# Editing a minibinder against an Escherichia coli glycoside hydrolase

Our target is a glycoside hydrolase family 25 protein from Escherichia coli.

Target sequence: WLRFGEIMRGSLSVSRWQERIDWQRVAKMRDNGIRLQFAFIKATEGEKLVDPYFSRNWQLSRENGLLRGAYHYFSPSVSASVQARLFLQTVDFSQGDFPAVLDVEERGKLSAKELRKRVSQWLKMVEKSTGKKPIIYSGAVFYHTNLAGYFNEYPWWVAHYYQRRPDNDGMAWRFWQHSDRGQVDGINGPVDFNVFNGTVEELQAFVDGIKETP

Starting binder: EKSIKKRKFREKYAGYIFELDREGILHVRKNPRRPPSQPEDEAIEEVLKFLKYHGYAENIRVRILR

Here is the predicted structure of the unmutated complex.
Amino acid sequence: WLRFGEIMRGSLSVSRWQERIDWQRVAKMRDNGIRLQFAFIKATEGEKLVDPYFSRNWQLSRENGLLRGAYHYFSPSVSASVQARLFLQTVDFSQGDFPAVLDVEERGKLSAKELRKRVSQWLKMVEKSTGKKPIIYSGAVFYHTNLAGYFNEYPWWVAHYYQRRPDNDGMAWRFWQHSDRGQVDGINGPVDFNVFNGTVEELQAFVDGIKETP
Amino acid sequence: EKSIKKRKFREKYAGYIFELDREGILHVRKNPRRPPSQPEDEAIEEVLKFLKYHGYAENIRVRILR
């Protein structure tokens, strides 16, 4: 259940598919008086891909007053450690940045158990390097099928559309991608919209890495 | 037949795009941005299992868009 007066911690997520973004226009946009608060930005994918817009999006989002996070698109067909190293070599985290995000949308030829082993390897390696538990992004179906019950210590960013709330099967979620058809000034074409599950104070605590209990 | 409210659904899954309309038809097409990562029938089965578990509709008909 999303209400305009309660969508104060809204955000977008972007990659090369949005091409060149006018971040000044993004930052100035208001929807019913509410501005976008943060952006998740694609950094890497698999073992070799660095998103060609990452460096620009990373720099300009922060310069225009948005909180920022970086995500890696997980490939089930390649080594988790190789992927984690590519991500860590690509993203220069600063104080005030979100924890790393692992985007898990594919199982490939792996069993769910094999996938979970590789996902766990990526998460542990990145947590060790960054000092913060990464966020797991996954669709509701994918998480239910492959991940549920095994990663409760990691914040969940659920993708689930058209609902008043995520069908989360009782599991906690911290971010919700509720639309992939958003329109944002300064971006051509549709954009993913997300919301943080909490207050402004809780969002700041999350970004600062302060441990939160249920 | 109309005792259960049909819910809409949309998800990108395994290189496919799934959309359940209010008529109870689950539309399936390839995601133009991601190659398939699982067999189509496997992906459909997993989505249908989720939709049944959460009570989206009693009878879901599948339409594959080539």

Every structure and binding effect here, however believable, is a prediction and has not been measured.

## Trial 1: A14I and E19I

We start with binder loop residue A14, which grazes target E105, and E19, on the binder's second strand, which forms a salt bridge with target R181. Both become isoleucine.

Computed binding drops sharply, and the variant cannot be placed reliably. Isoleucine cannot pair with arginine, and both edits put greasy side chains near target charges, so either may contribute. The starting design remains our template, the best so far.

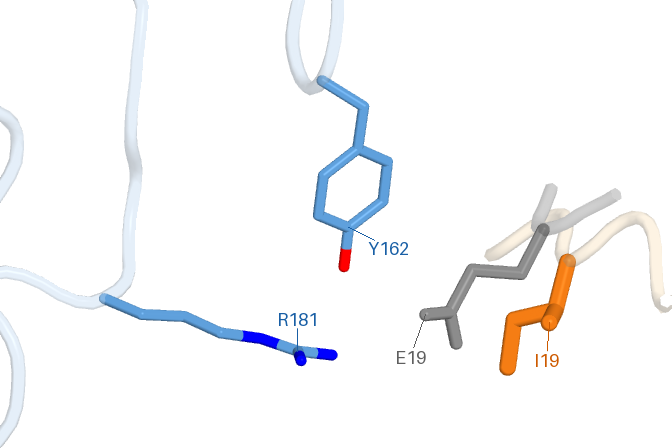
E19I near target Y162 and R181, overlaid on the earlier pose, with the old side chain gray, the new one orange and target residues blue. Each close-up shows one of several predicted models, with close polar atoms joined by dashes; the text counts only contacts that most of the models share.

## Trial 2: R7A, K8R and Y56D

Loop residue R7 bonds to target Q163 and D167. K8, on the first strand, touches target Y162 and makes a backbone hydrogen bond to Q163. Loop residue Y56 hydrogen-bonds to target H160 and D167.

This variant scores below the template. A7 and D56 hold no lasting contact, R8 only brushes target Y162, and binder E19 loses its salt bridge. New hydrogen bonds from binder S3 and E11 apparently cannot compensate.

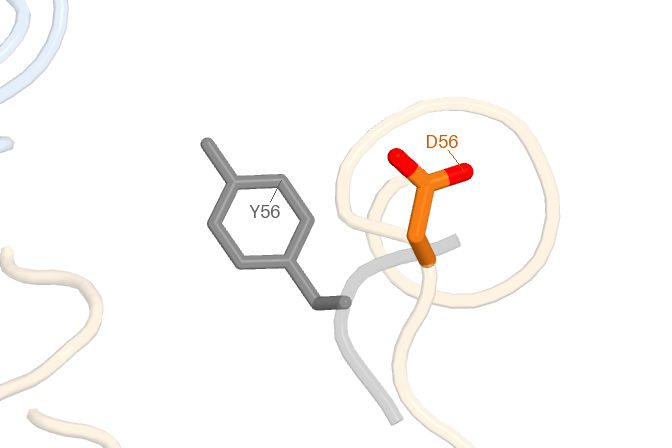
Y56D, with the old binder overlaid on the new pose and no target residue near enough to draw.

## Trial 3: Y13V, F50R and Y53E

Now consider the binder's aromatics. Strand residue Y13 rests on target V141 and F142. In the helix, F50 nestles among target A140, V141, H144 and H160, while Y53 lies against H144 and hydrogen-bonds to D169.

The variant scores far below the template, with no trustworthy pose. Plausibly, removing these rings strips away nonpolar contact, while glutamate would face an acidic target residue.

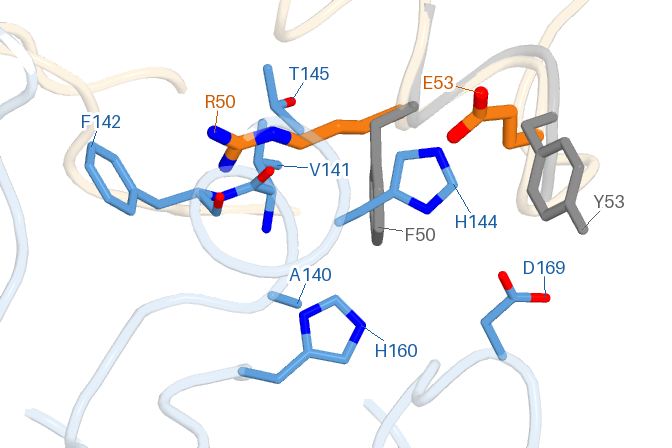
F50R and Y53E overlaid on the earlier pose, near target V141, H144, H160 and D169.

## Trial 4: R10A, E19K and Q38I

Strand residue R10 lies along target Y161 and Y162 and pairs with D180, despite the positive R181 nearby. Binder E19 pairs with that R181, and loop residue Q38 touches target R107.

Down goes computed binding, by a wide margin, and no dependable complex emerges. Alanine would give up both ring contact and salt bridge, and lysine at 19 would turn attraction into repulsion.

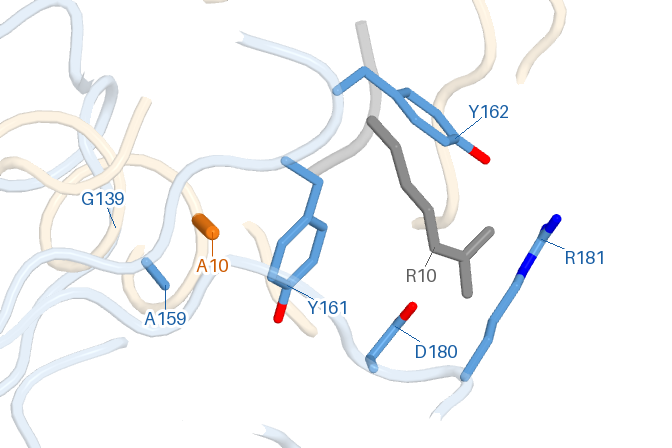
R10A overlaid on the earlier pose, near target Y161, Y162, D180 and R181.

## Trial 5: F50I and Y53R

We return to the binder helix, where F50 covers the patch around target V141 and Y53 meets target H144 and D169.

The pair scores far below the template, and its placement is uncertain. Isoleucine is hydrophobic but may fill the patch less well than a flat ring. Arginine could in principle pair with target D169, though we cannot separate its effect.

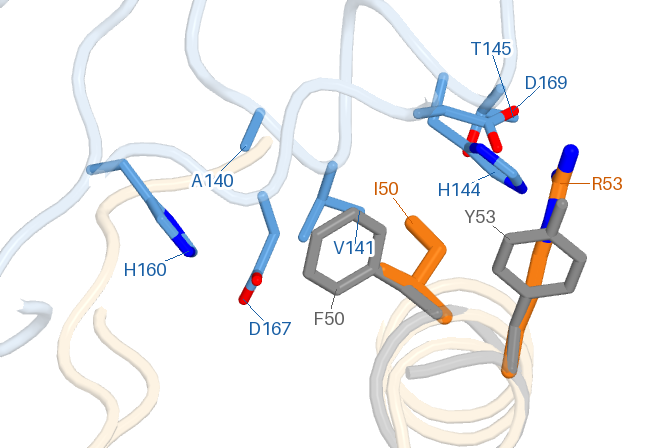
F50I and Y53R overlaid on the earlier pose, near target V141, H144, H160 and D169.

## Trial 6: R10M, Y13F and E42D

Binder R10 bridges to target D180, Y13 covers target V141 and F142, and helix residue E42 bridges to target R107.

Computed binding goes down. M10 still lies along the target tyrosines and F13 keeps its predecessor's contacts, but both salt bridges disappear. That is the likely cost: methionine has no charge, and aspartate seems too short to reach.

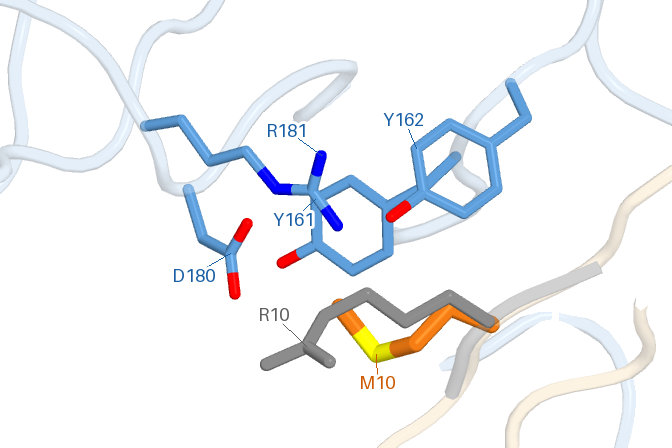
R10M beside target Y161, Y162, D180 and R181.

## Trial 7: R7P, R10K and Y53K

Here binder R7 bonds to target Q163 and D167, R10 pairs with target D180, and Y53 hydrogen-bonds to target D169.

The variant scores above the template and replaces it, so all three edits carry forward. P7 gives up the polar bonds and leans on target Y162, while K10 keeps the arginine's contacts. K53 still touches target H144 and now forms a salt bridge with D169. That charge pair, or a loop stiffened by proline, may outweigh the contacts shed by binder K8, Q38 and Y56.

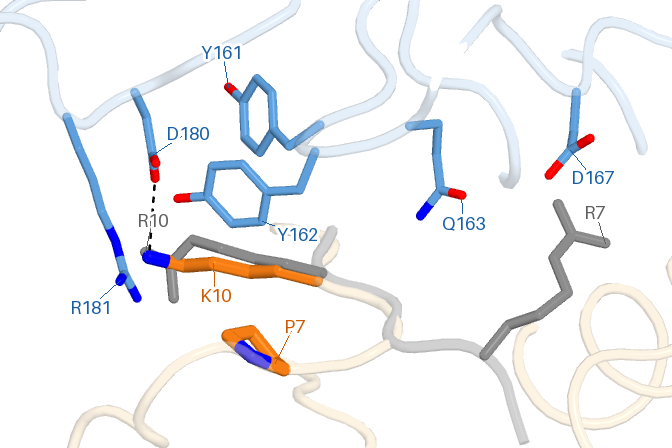
R10K and R7P near target Y161, Y162, Q163, D167 and D180.

## Trial 8: F9L, E11Q and K53L

On the binder's first strand, F9 touches target V141 and H160, and E11 hydrogen-bonds to the backbone of target A140 and V141. Binder K53 pairs with target D169.

This time computed binding falls. L9 retains only target H160, Q11 exchanges its bond to A140 for one to H160, and L53 merely skims H144. The missing salt bridge and reduced cover over target V141 are plausible causes.

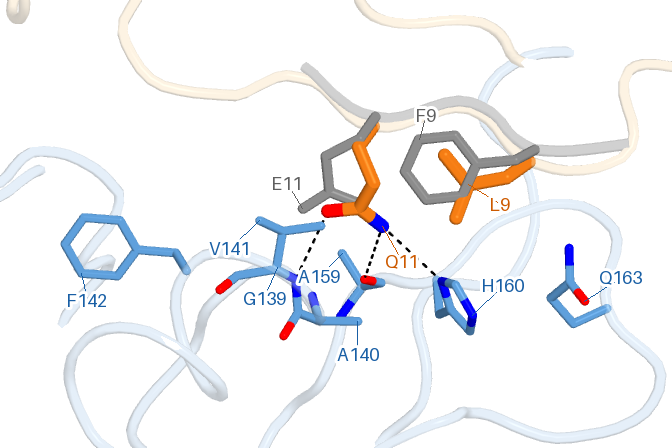
E11Q and F9L near target A140, V141 and H160.

## Trial 9: I4W, K10F and F50K

Loop residue I4 is only in glancing contact with target R181. Binder K10 pairs with target D180, and F50 occupies its patch, now also touching target D167.

The result scores far below the template, without a credible pose. I suspect the exchange of chemistry: a charge lands on a largely nonpolar patch, while a ring replaces the partner of an aspartate.

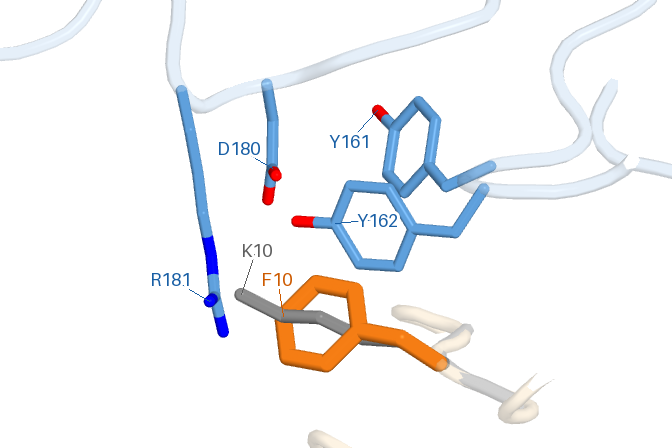
K10F overlaid on the earlier pose, near target Y161, Y162, D180 and R181.

## Trial 10: E11R, R34S and F50W

Binder E11 bonds to the backbone at the start of a target helix, with F50 alongside. Loop residue R34, though near target K42, bridges to E45 and E106 and hydrogen-bonds to Y73.

Computed binding plunges, and the binder finds no convincing placement. Arginine is a poor partner for backbone amide hydrogens, serine cannot form salt bridges, and tryptophan may be too large. Any of these could be responsible.

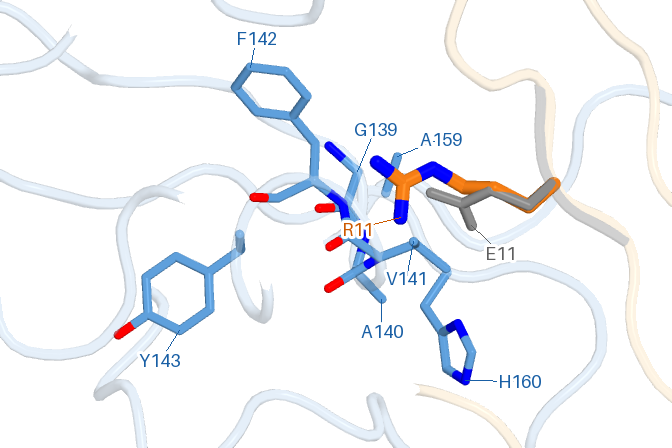
E11R overlaid on the earlier pose, near target G139, A140, V141 and F142.

## Trial 11: R33V and H54I

Loop residue R33 lies against target W17. Helix residue H54 touches target D167 and hydrogen-bonds to D169.

This pair scores far below the template. V33 lets go of the tryptophan, and I54 keeps the touch but cannot make the hydrogen bond. Binder R34 also loses target E106, and F50 and Y56 lose H160, suggesting that the disturbance spreads across the interface.

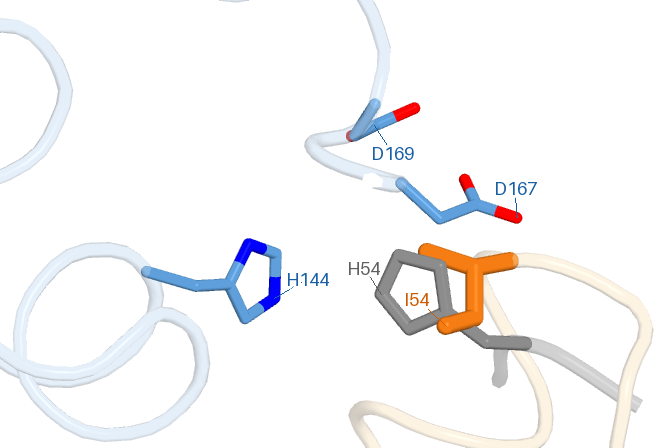
H54I beside target H144, D167 and D169.

## Trial 12: K10R and H54Y

Binder K10 spans the target tyrosines and pairs with D180, while H54 reaches target D167 and D169.

Computed binding goes up, and both edits enter the template. R10, the original residue, makes the same contacts as lysine. Y54 keeps the histidine's contacts and adds a hydrogen bond to the backbone of target D169, while binder Y56 shifts its packing from target D167 to Q163. The added bond is an appealing explanation, although the edits are not tested separately.

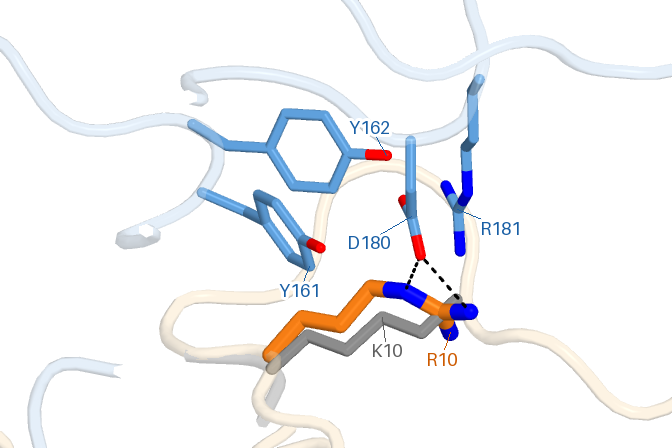
K10R beside target Y161, Y162, D180 and R181.

## Trial 13: E11D and F50Y

These are small chemical steps. Binder E11 holds the backbone of target A140 and V141, and F50 sits between those residues and target H160.

Computed binding goes down steeply. The shorter D11 loses its bond to target A140, and Y50 gains a hydrogen bond to D167 but leaves H160. Binder E46 loses target T145, and Y54 loses its backbone bond. This region seems to demand a close fit.

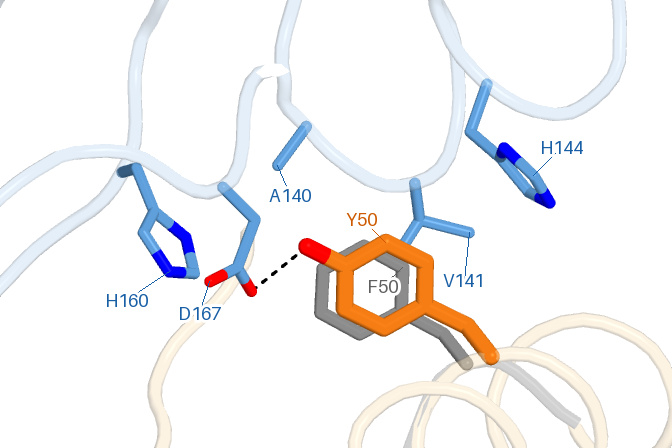
F50Y among target A140, V141, H144, H160 and D167.

## Trial 14: P7R, E11Q and K53Y

Binder P7 now just skirts target Y162 and R181, E11 holds the target backbone, and K53 pairs with target D169.

The variant scores about level with the template, which we keep. R7 and Y53 recover their original bonds. Q11 bonds to the backbone of target A140, V141 and A159, while binder F9 loses H160. So position 11 can apparently do without a charge, and P7 and K53 look replaceable, at least in this combination.

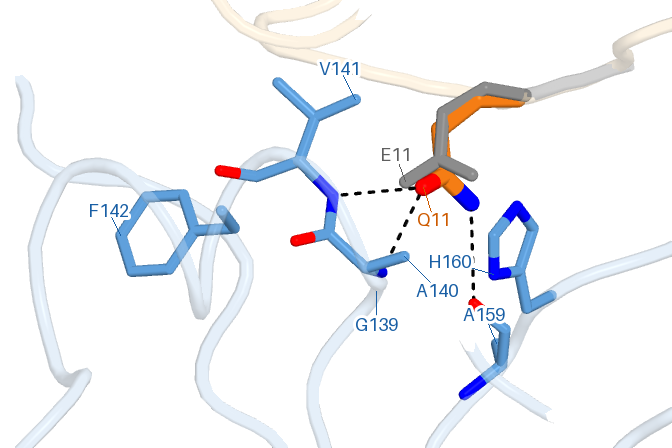
E11Q near target G139, A140, V141 and A159.

## Trial 15: S3N and K12F

Loop residue S3 makes faint contact with target R181, and strand residue K12 forms a salt bridge with target D180.

Computed binding hardly moves, so the template stays. N3 settles against target R181, F12 against Y161 and D180, and binder Y56 regains packing with target D167. The added surface contact may offset the lost salt bridge.

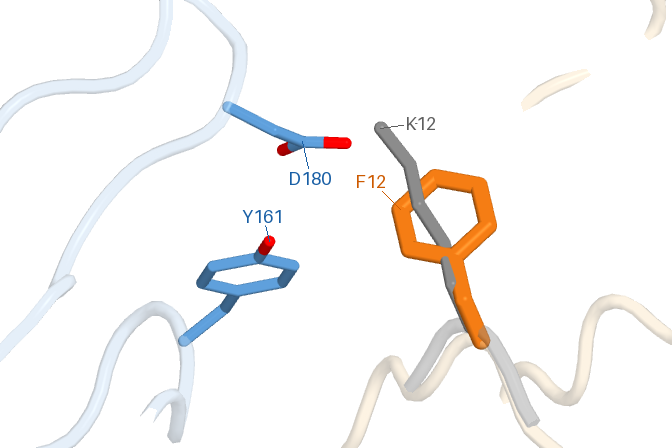
K12F beside target Y161 and D180.

## Trial 16: S3K, I4L and K6F

In the binder's opening loop, S3 and I4 only brush target R181, and K6 rests on target W1.

The variant scores far below the template and has no reliable pose. Lysine at 3 might repel the target arginine, but such light contacts do not readily explain so large a drop.

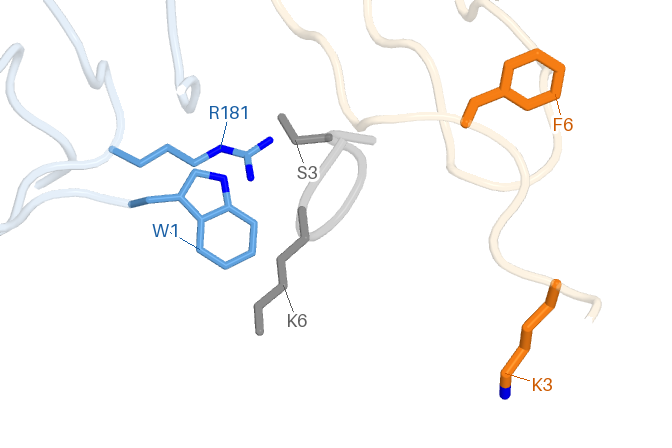
K6F and S3K overlaid on the earlier pose, near target W1 and R181.

## Trial 17: K8R, E19D and Y54Q

Binder K8 makes a backbone hydrogen bond to target Q163, E19 pairs with target R181, and Y54 bonds to target D169 while touching D167.

Computed binding falls heavily, leaving the pose in doubt. Aspartate may not reach its partner, and glutamine lacks the tyrosine's ring and length, though K8R could contribute too.

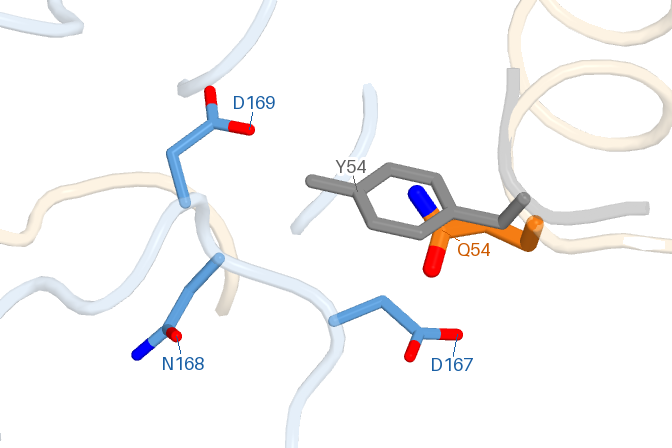
Y54Q overlaid on the earlier pose, near target D167, N168 and D169.

## What this target wants

The best design is the template from trial 12. It carries R7P, Y53K and H54Y and scores far above the start, with a confidently predicted interface.

Final binder: EKSIKKPKFREKYAGYIFELDREGILHVRKNPRRPPSQPEDEAIEEVLKFLKKYGYAENIRVRILR

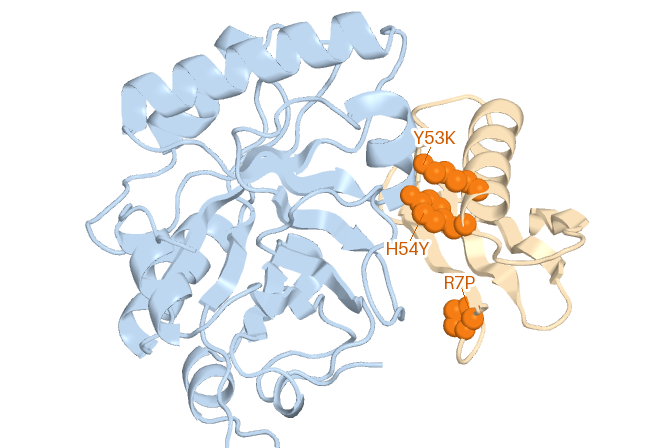
The final complex, with the target pale blue, the binder pale orange and side chains that differ from the start as orange spheres.

Because edits always come in groups, what we learn about any one position is an inference. The predictions favor aromatic cover around target V141, from binder F9, Y13 and F50. Every variant replacing F50 scores far lower, though each carries other edits. Next door, position 11 suits glutamate, or possibly glutamine, long enough to bond to the target backbone.

Toward target H160, D167 and D169, the predictions favor hydrogen-bond donors: lysine or tyrosine at binder position 53, and tyrosine at 54 and 56. Position 10 suits arginine or lysine, lying along the target tyrosines and ending at D180. Binder E19 and E42 answer target R181 and R107, while binder R33 and R34 engage target W17 and the acidic E45 and E106. Positions 7 and 12 appear more forgiving.

Finally, the predictions argue against shortening the interface glutamates, facing target charges with like ones, putting charge at position 50, or replacing the donors at 53 and 54 with purely aliphatic side chains.